A phenylalanine on one of the target's helices lies at the middle of this binding site, where both a helix and a strand of the binder reach it. The target is the N-terminal half of a MaoC dehydratase from Sulfobacillus, and its partner is a 63-residue minibinder. All structures and binding changes described here are computational predictions, not experimental observations.

Target sequence: MEWTEDLIGRCSSPKMYHIDRDTLKQFSRSLELTYPPYFDPEAARSEGYRDIIAPPTFAFTLTAGDIPGLELPDAGIIHGEQQFEYALPLTAGDEVHVVACIDNLKKRGLTVFLTLKTIAHNSQNEMVFVSRSLFIITLDKESAL

Starting binder: MEAIIILRRPGKPEKEVRIYFDDDDYSSSFSDLLKLLRKYFDALREIVKDGGTLTIRLRRSRR

In silico complex, binder last:
Amino acid sequence: MEWTEDLIGRCSSPKMYHIDRDTLKQFSRSLELTYPPYFDPEAARSEGYRDIIAPPTFAFTLTAGDIPGLELPDAGIIHGEQQFEYALPLTAGDEVHVVACIDNLKKRGLTVFLTLKTIAHNSQNEMVFVSRSLFIITLDKESAL
Amino acid sequence: MEAIIILRRPGKPEKEVRIYFDDDDYSSSFSDLLKLLRKYFDALREIVKDGGTLTIRLRRSRR
Repeated sequence: MEWTEDLIGRCSSPKMYHIDRDTLKQFSRSLELTYPPYFDPEAARSEGYRDIIAPPTFAFTLTAGDIPGLELPDAGIIHGEQQFEYALPLTAGDEVHVVACIDNLKKRGLTVFLTLKTIAHNSQNEMVFVSRSLFIITLDKESAL
Repeated sequence: MEAIIILRRPGKPEKEVRIYFDDDDYSSSFSDLLKLLRKYFDALREIVKDGGTLTIRLRRSRR
């Protein structure tokens, strides 16, 4: 593939996620979290939520589909920065669709700086979060074919 | 390896935390980083509730 700024603005198709209690509980347990609204629906309701909630870092798991014409290499890729902008909490029972777009791309010699912007919307088409990921990619000319 | 974690909440001062860890495994270090964020989960919950940002920058240690 050619690493050019013409790729900026390309987007994936929406990828759908159904957020269920078991997935949220397993994620929260893996991080050794203890806040009761992550596990107990009654605790979540007492804090004003409809059901158990996703911890903030759960957004890492809601990845987008493939962006046409973008093929990330298996090696030589560094995840240099990750940013999340949150608008709404996620709770069990929510459905979310996720779209990623190439937000910026700069090539300097064999090094590519790629920024992907990911936006998650709920079933009411309200923004849940925006994510930006900076990848630093080292190209290998000999393996490019 | 240095992780710079920036927590921004609306109407509140930005909070920056720096964590240093060994360079021997980048992917393993990321998992450990997520566990270390447990110390700041009260602030992270406020960010999600009130509409803020979480930024994580990873920097390889120089010589």

That central residue is the target's Phe60, touched by the binder's Phe30, Leu34 and Ile56. The binder's helix runs past target Leu31, Glu32 and Leu33 toward Pro56 and Tyr86. Its third strand pairs with a target strand through backbone hydrogen bonds to Gly80, Gln82 and Phe84. Each trial makes one or two swaps in the parent, the best design so far, and is judged against it.

The first trial combines F41G and T53I. What happens to predicted binding is that it stays about the same. In the binder's helix, Phe41 rests against target Leu33, Pro55 and Pro56, whereas glycine only grazes Leu33. On the binder's strand, Ile53 keeps threonine's contact with target Glu85 and adds Gln83. The pose shifts, bringing binder Leu54 against target Pro56 while parting binder Arg38 from Leu33 and binder Val48 from Tyr86. Gains may offset losses, or the ring may contribute little. Neither swap is kept.

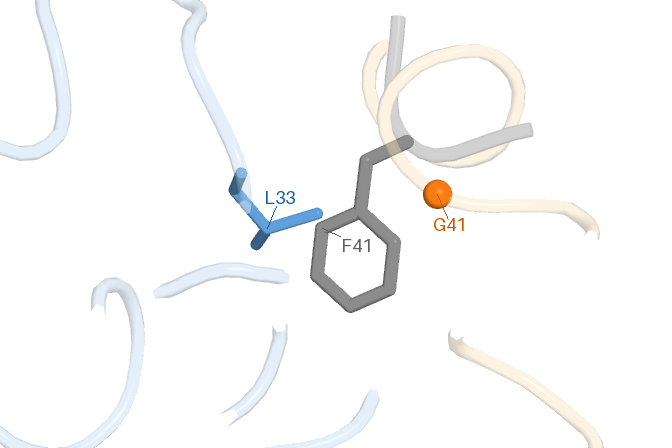
F41G beside target Leu33, with the old binder laid onto the new pose, the old side chain in gray, the new residue in orange and the target in blue. The close-ups each come from a single predicted structure, whose polar contacts are dashed; the description keeps to bonds found in a majority of the models.

With T53I alone in place, the binder is predicted to hold the target about as well as the parent does. Ile53 again touches target Gln83 as well as Glu85. Elsewhere, binder Phe30 gains target His79 and Gln82, and binder Arg38 loses Leu33. Threonine and isoleucine both branch close to the backbone and suit strands, which may make them interchangeable here. The parent stays.

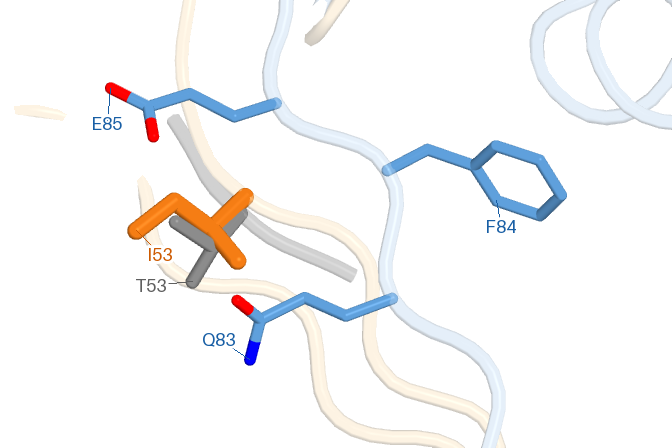
T53I with target Gln83, Phe84 and Glu85.

From what the model says, R38S likely diminishes binding. Arg38, on the binder's helix, lies along the target's loop residues Glu32 and Leu33 and forms a salt bridge with the glutamate. Serine touches only target Leu31, and binder Phe41 also loses its contact with Leu33. A side chain this short probably cannot span the gap to the loop, so arginine remains.

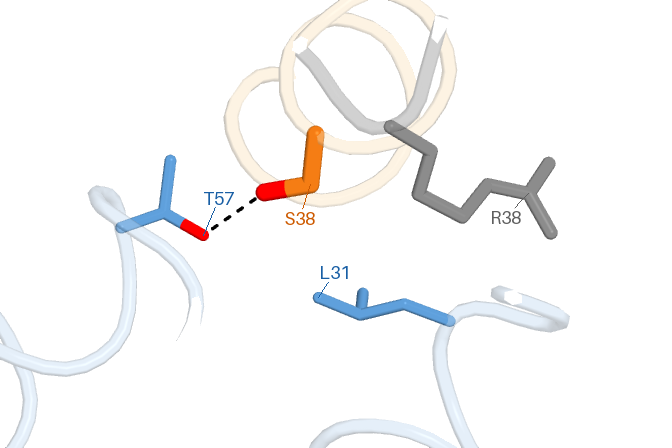
R38S with target Leu31 and Thr57, the old binder laid onto the new pose.

What happens to predicted binding with F41E is that it goes up. The binder's new glutamate keeps the contact with target Leu33, gives up Pro55 and Pro56, and meets target Tyr38, with which it forms a hydrogen bond. Binder Phe30 also picks up target His79. A carboxylate can accept a hydrogen bond from a tyrosine hydroxyl, something neither phenylalanine nor glycine offers through a side chain, and this may explain the gain. The F41E design becomes the parent.

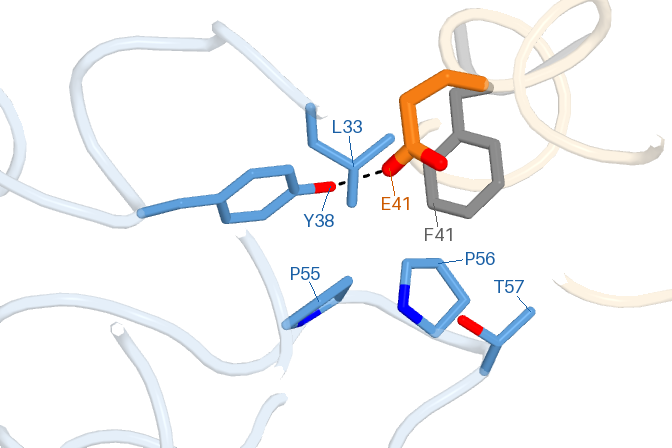
F41E among target Leu33, Tyr38, Pro55, Pro56 and Thr57.

With L44A in place, the modelled binder plausibly binds the target worse. Both leucine and alanine at this helix position touch target Pro56, and binder Lys35 even gains a contact with target Leu31, so no lost partner explains the drop. A lone methyl group presumably covers less of the proline ring than leucine does. Leu44 stays in the binder.

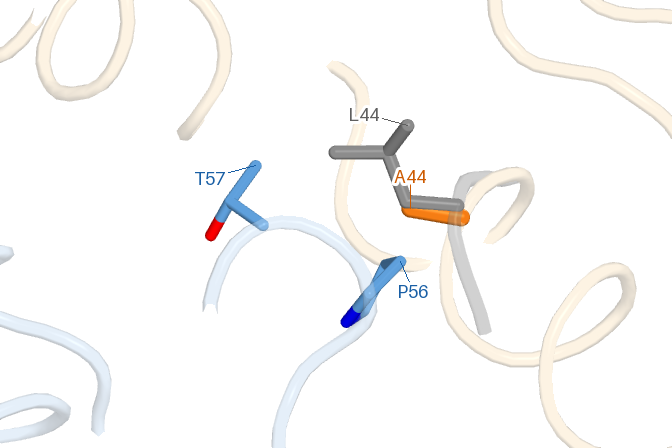
L44A next to target Pro56 and Thr57.

From what the model says, L58F likely enhances binding. Leu58, on the binder's pairing strand, makes a backbone hydrogen bond to target Gly80. Phenylalanine preserves that bond and also settles against the glycine. Because glycine has no side chain, it leaves a patch of backbone exposed, and a flat ring may cover it well. Meanwhile binder Lys35 gains target Leu31 and binder Phe30 lets go of His79. The swap is carried forward alongside F41E.

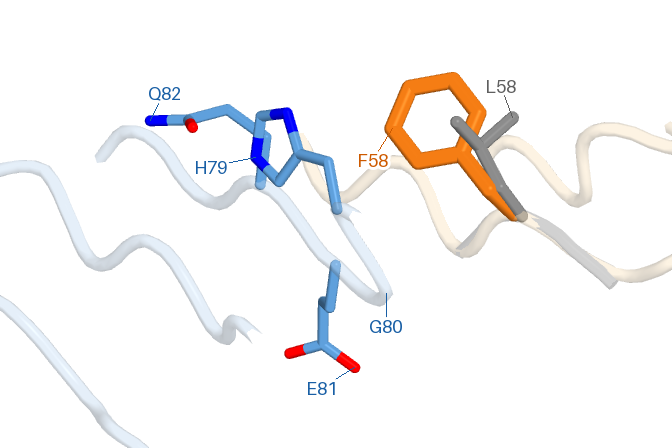
L58F along target His79, Gly80, Glu81 and Gln82.

The next trial pairs G51Y with I56S, and predicted binding falls steeply. In the parent, the binder's loop residue Gly51 just brushes target Tyr86, while binder Ile56 leans on target Phe60 and shares a backbone hydrogen bond with Gln82. The variant cannot be placed reliably on the target, so its contacts are unknown. Serine may remove hydrophobic support from the strand, and tyrosine may strain a loop that relies on glycine's flexibility, but the two effects cannot be separated. Both swaps are dropped.

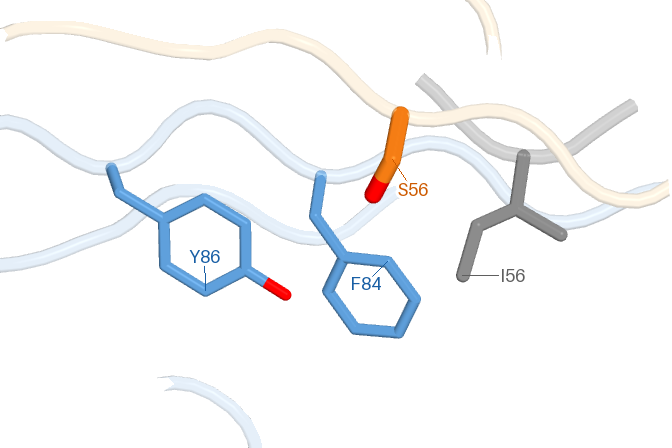
I56S with target Phe84 and Tyr86, the old binder laid onto the new pose.

With L36K and A43E in place, the binder is expected to bind the target better. Both positions are on the binder's helix, and neither has a lasting contact with the target before or after, so the interface does not explain the result. Charged residues generally suit a solvent-facing surface better than hydrophobic ones, and they may favor the binder's own fold here. Neither swap can be credited alone, and both join the parent.

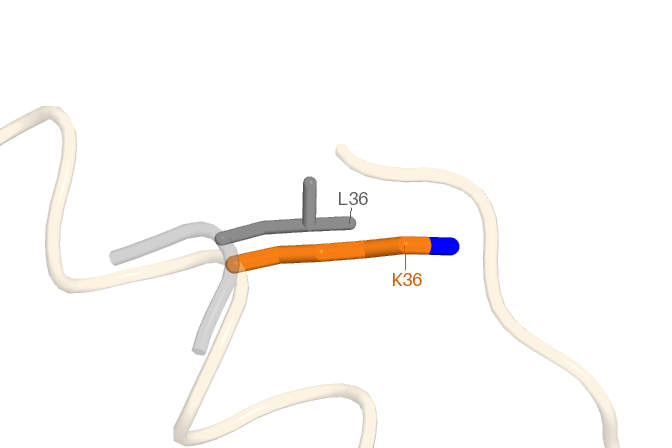
L36K, with no target residue near enough to be drawn.

From what the model says, F30W likely has little effect on binding. Tryptophan keeps this helix position's contact with target Phe60 and extends to target His79. The larger ring reaches more of the target without a predicted benefit, a reminder that an added contact need not be a useful one. The parent keeps Phe30.

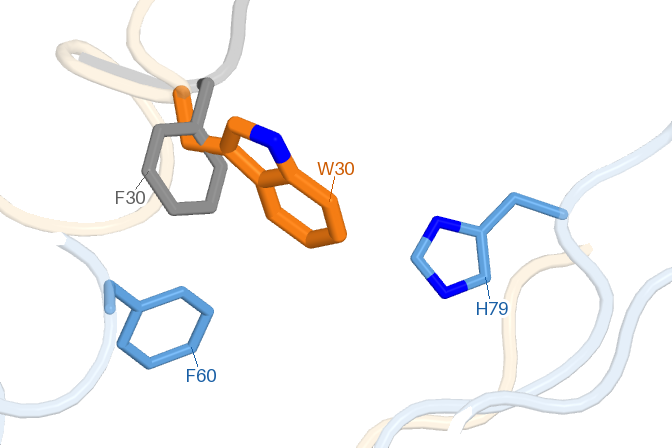
F30W beside target Phe60 and His79.

What happens to computed binding with R38K is that it stays put. Lysine lies against target Glu32 and Leu33 as arginine does, but a hydrogen bond to the backbone of Glu32 replaces the salt bridge. Taken with the serine result, this suggests that the position needs a long, polar side chain able to reach the loop, with some freedom in how it attaches. Arginine is retained.

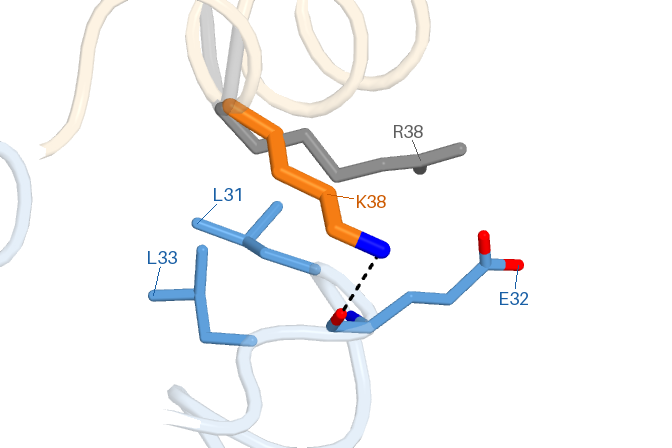
R38K with target Leu31, Glu32 and Leu33.

With F30I and G51I in place, the binder is predicted to bind less well. Its Ile30 still touches target Phe60, and its Ile51 only skims target Tyr86 and Ala87. Binder Arg45 and Thr53 gain contacts with target Tyr38 and Gln83, respectively, so the contacts offer no clear cause. Both trials that replace Gly51 fare worse, which hints that the binder's loop prefers glycine, although each includes a second swap. The parent is unchanged.

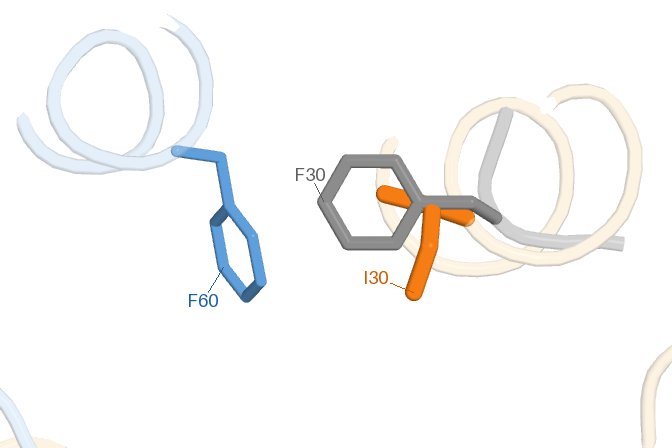
F30I next to target Phe60.

According to the model, F30N likely leaves binding where it is. The binder's phenylalanine rests on target Phe60, whereas the small, polar asparagine finds no consistent partner. This ring contact therefore seems dispensable, perhaps because the binder's Leu34 and Ile56 also cover Phe60. That casts more suspicion on G51I in the preceding trial, without proving the case. Asparagine is not adopted.

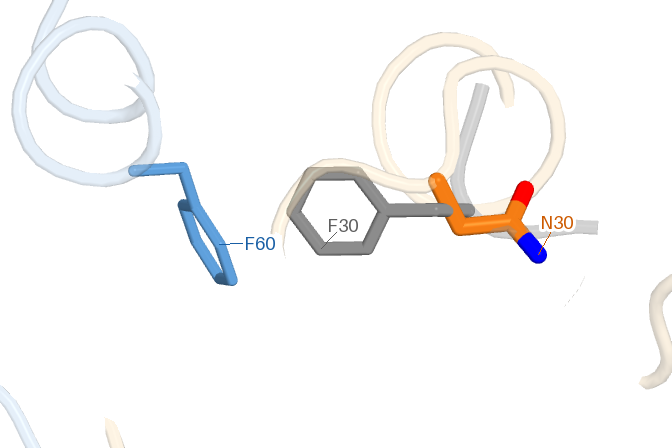
F30N with target Phe60.

What happens to predicted binding with R38K and R45F together is that it goes down. Binder Lys38 again bonds to the backbone of target Glu32, but now loses Leu33. Farther along the helix, Phe45 keeps arginine's contact with target Tyr35 and adds target Ile53. Since R38K alone is neutral in this same parent, the loss points to R45F or to the combination. A rigid ring may sit awkwardly beside the target's loop. Neither swap is carried forward.

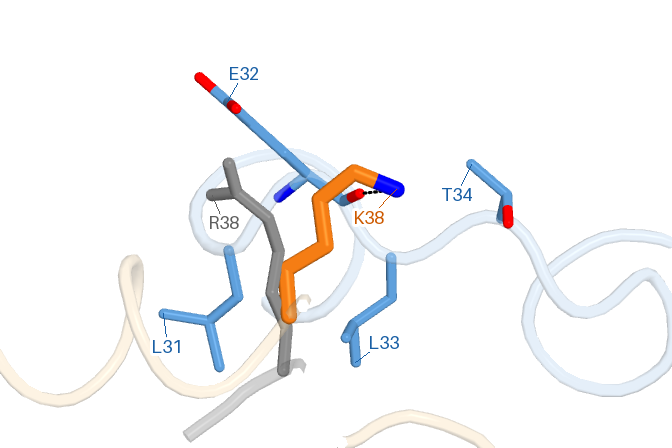
R38K beside target Leu31, Glu32, Leu33 and Thr34.

With L34F in place, the modelled binder plausibly binds the target about the same. Leucine at this helix position nestles among target Leu31, Thr57 and Phe60, and phenylalanine meets the same residues. This largely hydrophobic patch appears to have room for a ring without rewarding it. Leucine stays.

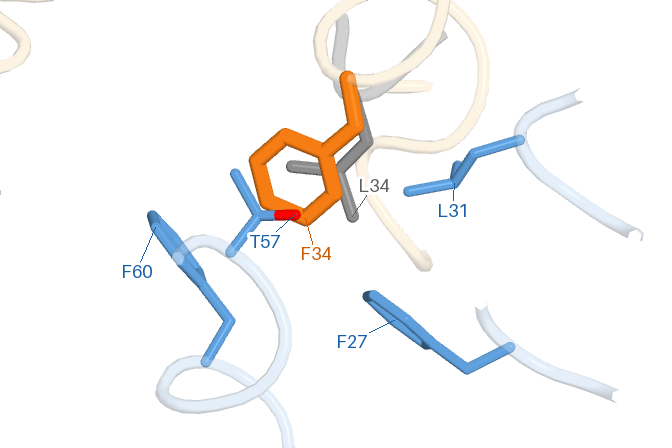
L34F among target Phe27, Leu31, Thr57 and Phe60.

From what the model says, F30E likely makes little difference to binding. Glutamate has only a glancing contact with target Phe60, where the parent's ring sits against it. With tryptophan, asparagine and glutamate all ranking near phenylalanine, binder position 30 looks tolerant of size and charge alike. The parent stands.

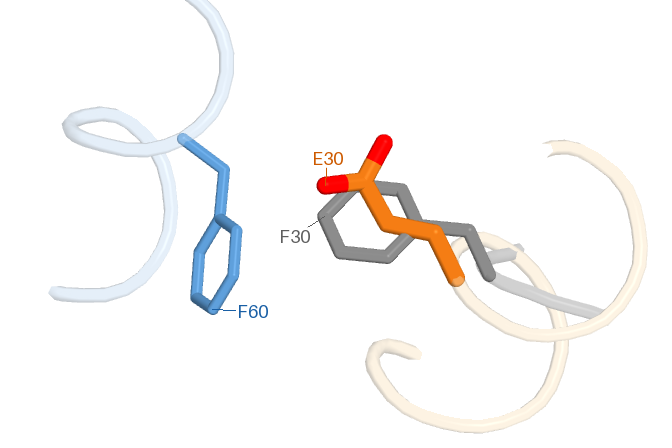
F30E near target Phe60.

Predicted binding with L44Y goes down. Tyrosine keeps leucine's contact with target Pro56 and adds Thr57, but binder Val48 comes away from target Tyr86 and Pro89. Binder Glu41 also trades its hydrogen bond to target Tyr38 for bonds to Thr34 and the backbone of Tyr35. The bulkier ring may disturb how the helix is seated. As alanine also fares worse, a medium-sized hydrophobic side chain seems the best fit, and leucine is kept.

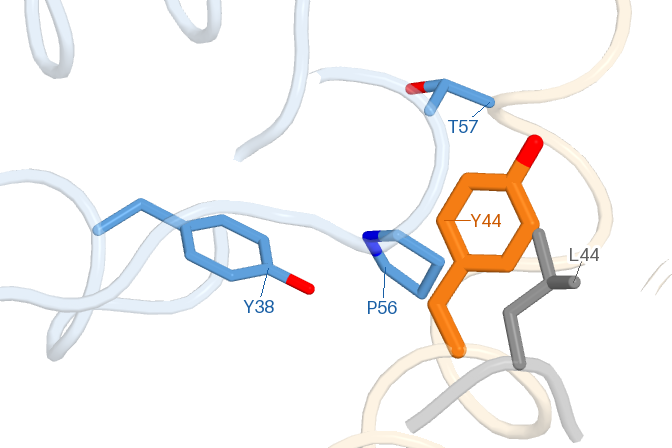
L44Y with target Tyr38, Pro56 and Thr57.

With V48M in place, the binder is expected to bind much as the parent does. Val48, near the end of the binder's helix, touches target Pro56, Tyr86 and Pro89. Methionine retains the prolines and loses the tyrosine, while binder Arg45 gains target Tyr38. A flexible hydrophobic chain apparently serves about as well as a compact one here. Valine remains.

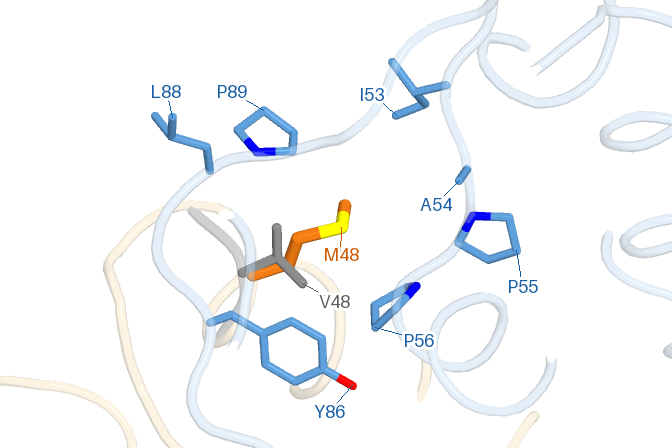
V48M among target residues including Pro56, Tyr86 and Pro89.

From what the model says, R45I likely has no real effect on binding. Isoleucine rests on target Tyr35 as arginine does, so a positive charge seems unnecessary here. Binder Glu41 leaves target Tyr38 to form hydrogen bonds with Thr34 and the backbone of Tyr35, and binder Val48 loses target Tyr86. Similar changes accompany L44Y, so they are unlikely to explain that trial's loss by themselves. The swap is not kept.

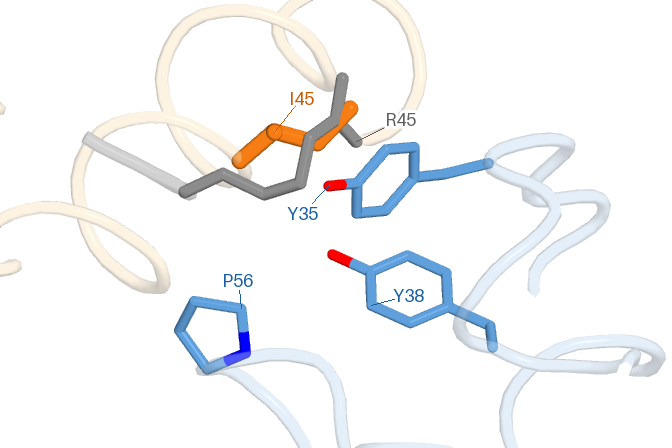
R45I beside target Tyr35, Tyr38 and Pro56.

What happens to predicted binding with L37N is that it holds level. Leu37, on the binder's helix, scarcely reaches target Thr57, whereas asparagine forms a hydrogen bond to the backbone of target Leu31. Binder Ile47 gains target Pro56, and binder Val48 gains target Tyr49 and Ile53. In exchange, binder Leu34 loses Thr57, and binder Arg38 parts from Glu32, salt bridge included. The changes may roughly cancel, and the parent stays.

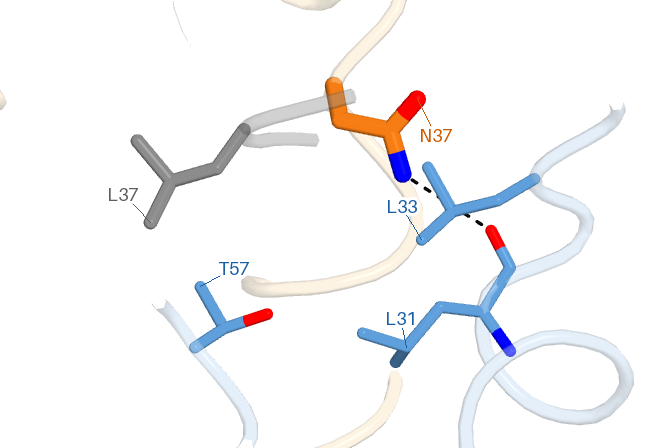
L37N with target Leu31, Leu33 and Thr57.

The best design overall carries L36K, F41E, A43E and L58F. Its predicted binding ranks far above that of the starting design, and its interface is modelled with confidence.

Final binder: MEAIIILRRPGKPEKEVRIYFDDDDYSSSFSDLLKKLRKYEDELREIVKDGGTLTIRFRRSRR

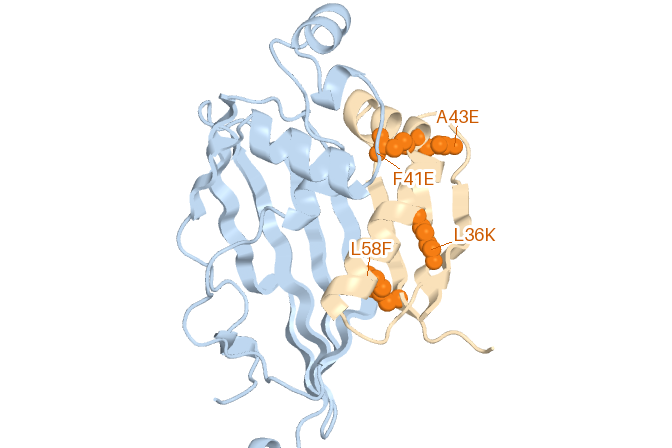
The whole final complex, with the target in pale blue, the binder in pale orange and the side chains that differ from the start as orange spheres.

Against this target, the predictions favor a binder that pairs a strand with the target's Gly80 to Tyr86 stretch and lays a helix alongside. On the strand, they favor an aromatic ring at binder position 58, which in the final design lies over target His79, Gly80 and Glu81. The best design also keeps its hydrophobic Ile56 against target Phe60 and its Gly51 in the preceding loop. Both are prudent to preserve, although neither is tested alone.

On the binder's helix, the predictions favor leucine or phenylalanine at 34 for the patch around target Phe60, and a long, basic side chain at 38 to reach target Glu32 and Leu33. They prefer glutamate at 41, within hydrogen-bonding range of target Tyr38 or the nearby loop, and leucine at 44 against target Pro56. Valine or methionine serves at 48, and the charged pair at 36 and 43 is favored away from the interface. Binder positions 30, 37 and 53 allow some variety without predicted gain. The changes to avoid are a short side chain at 38, a much smaller or bulkier one at 44, phenylalanine at 45 together with lysine at 38, and above all tyrosine at 51 combined with serine at 56.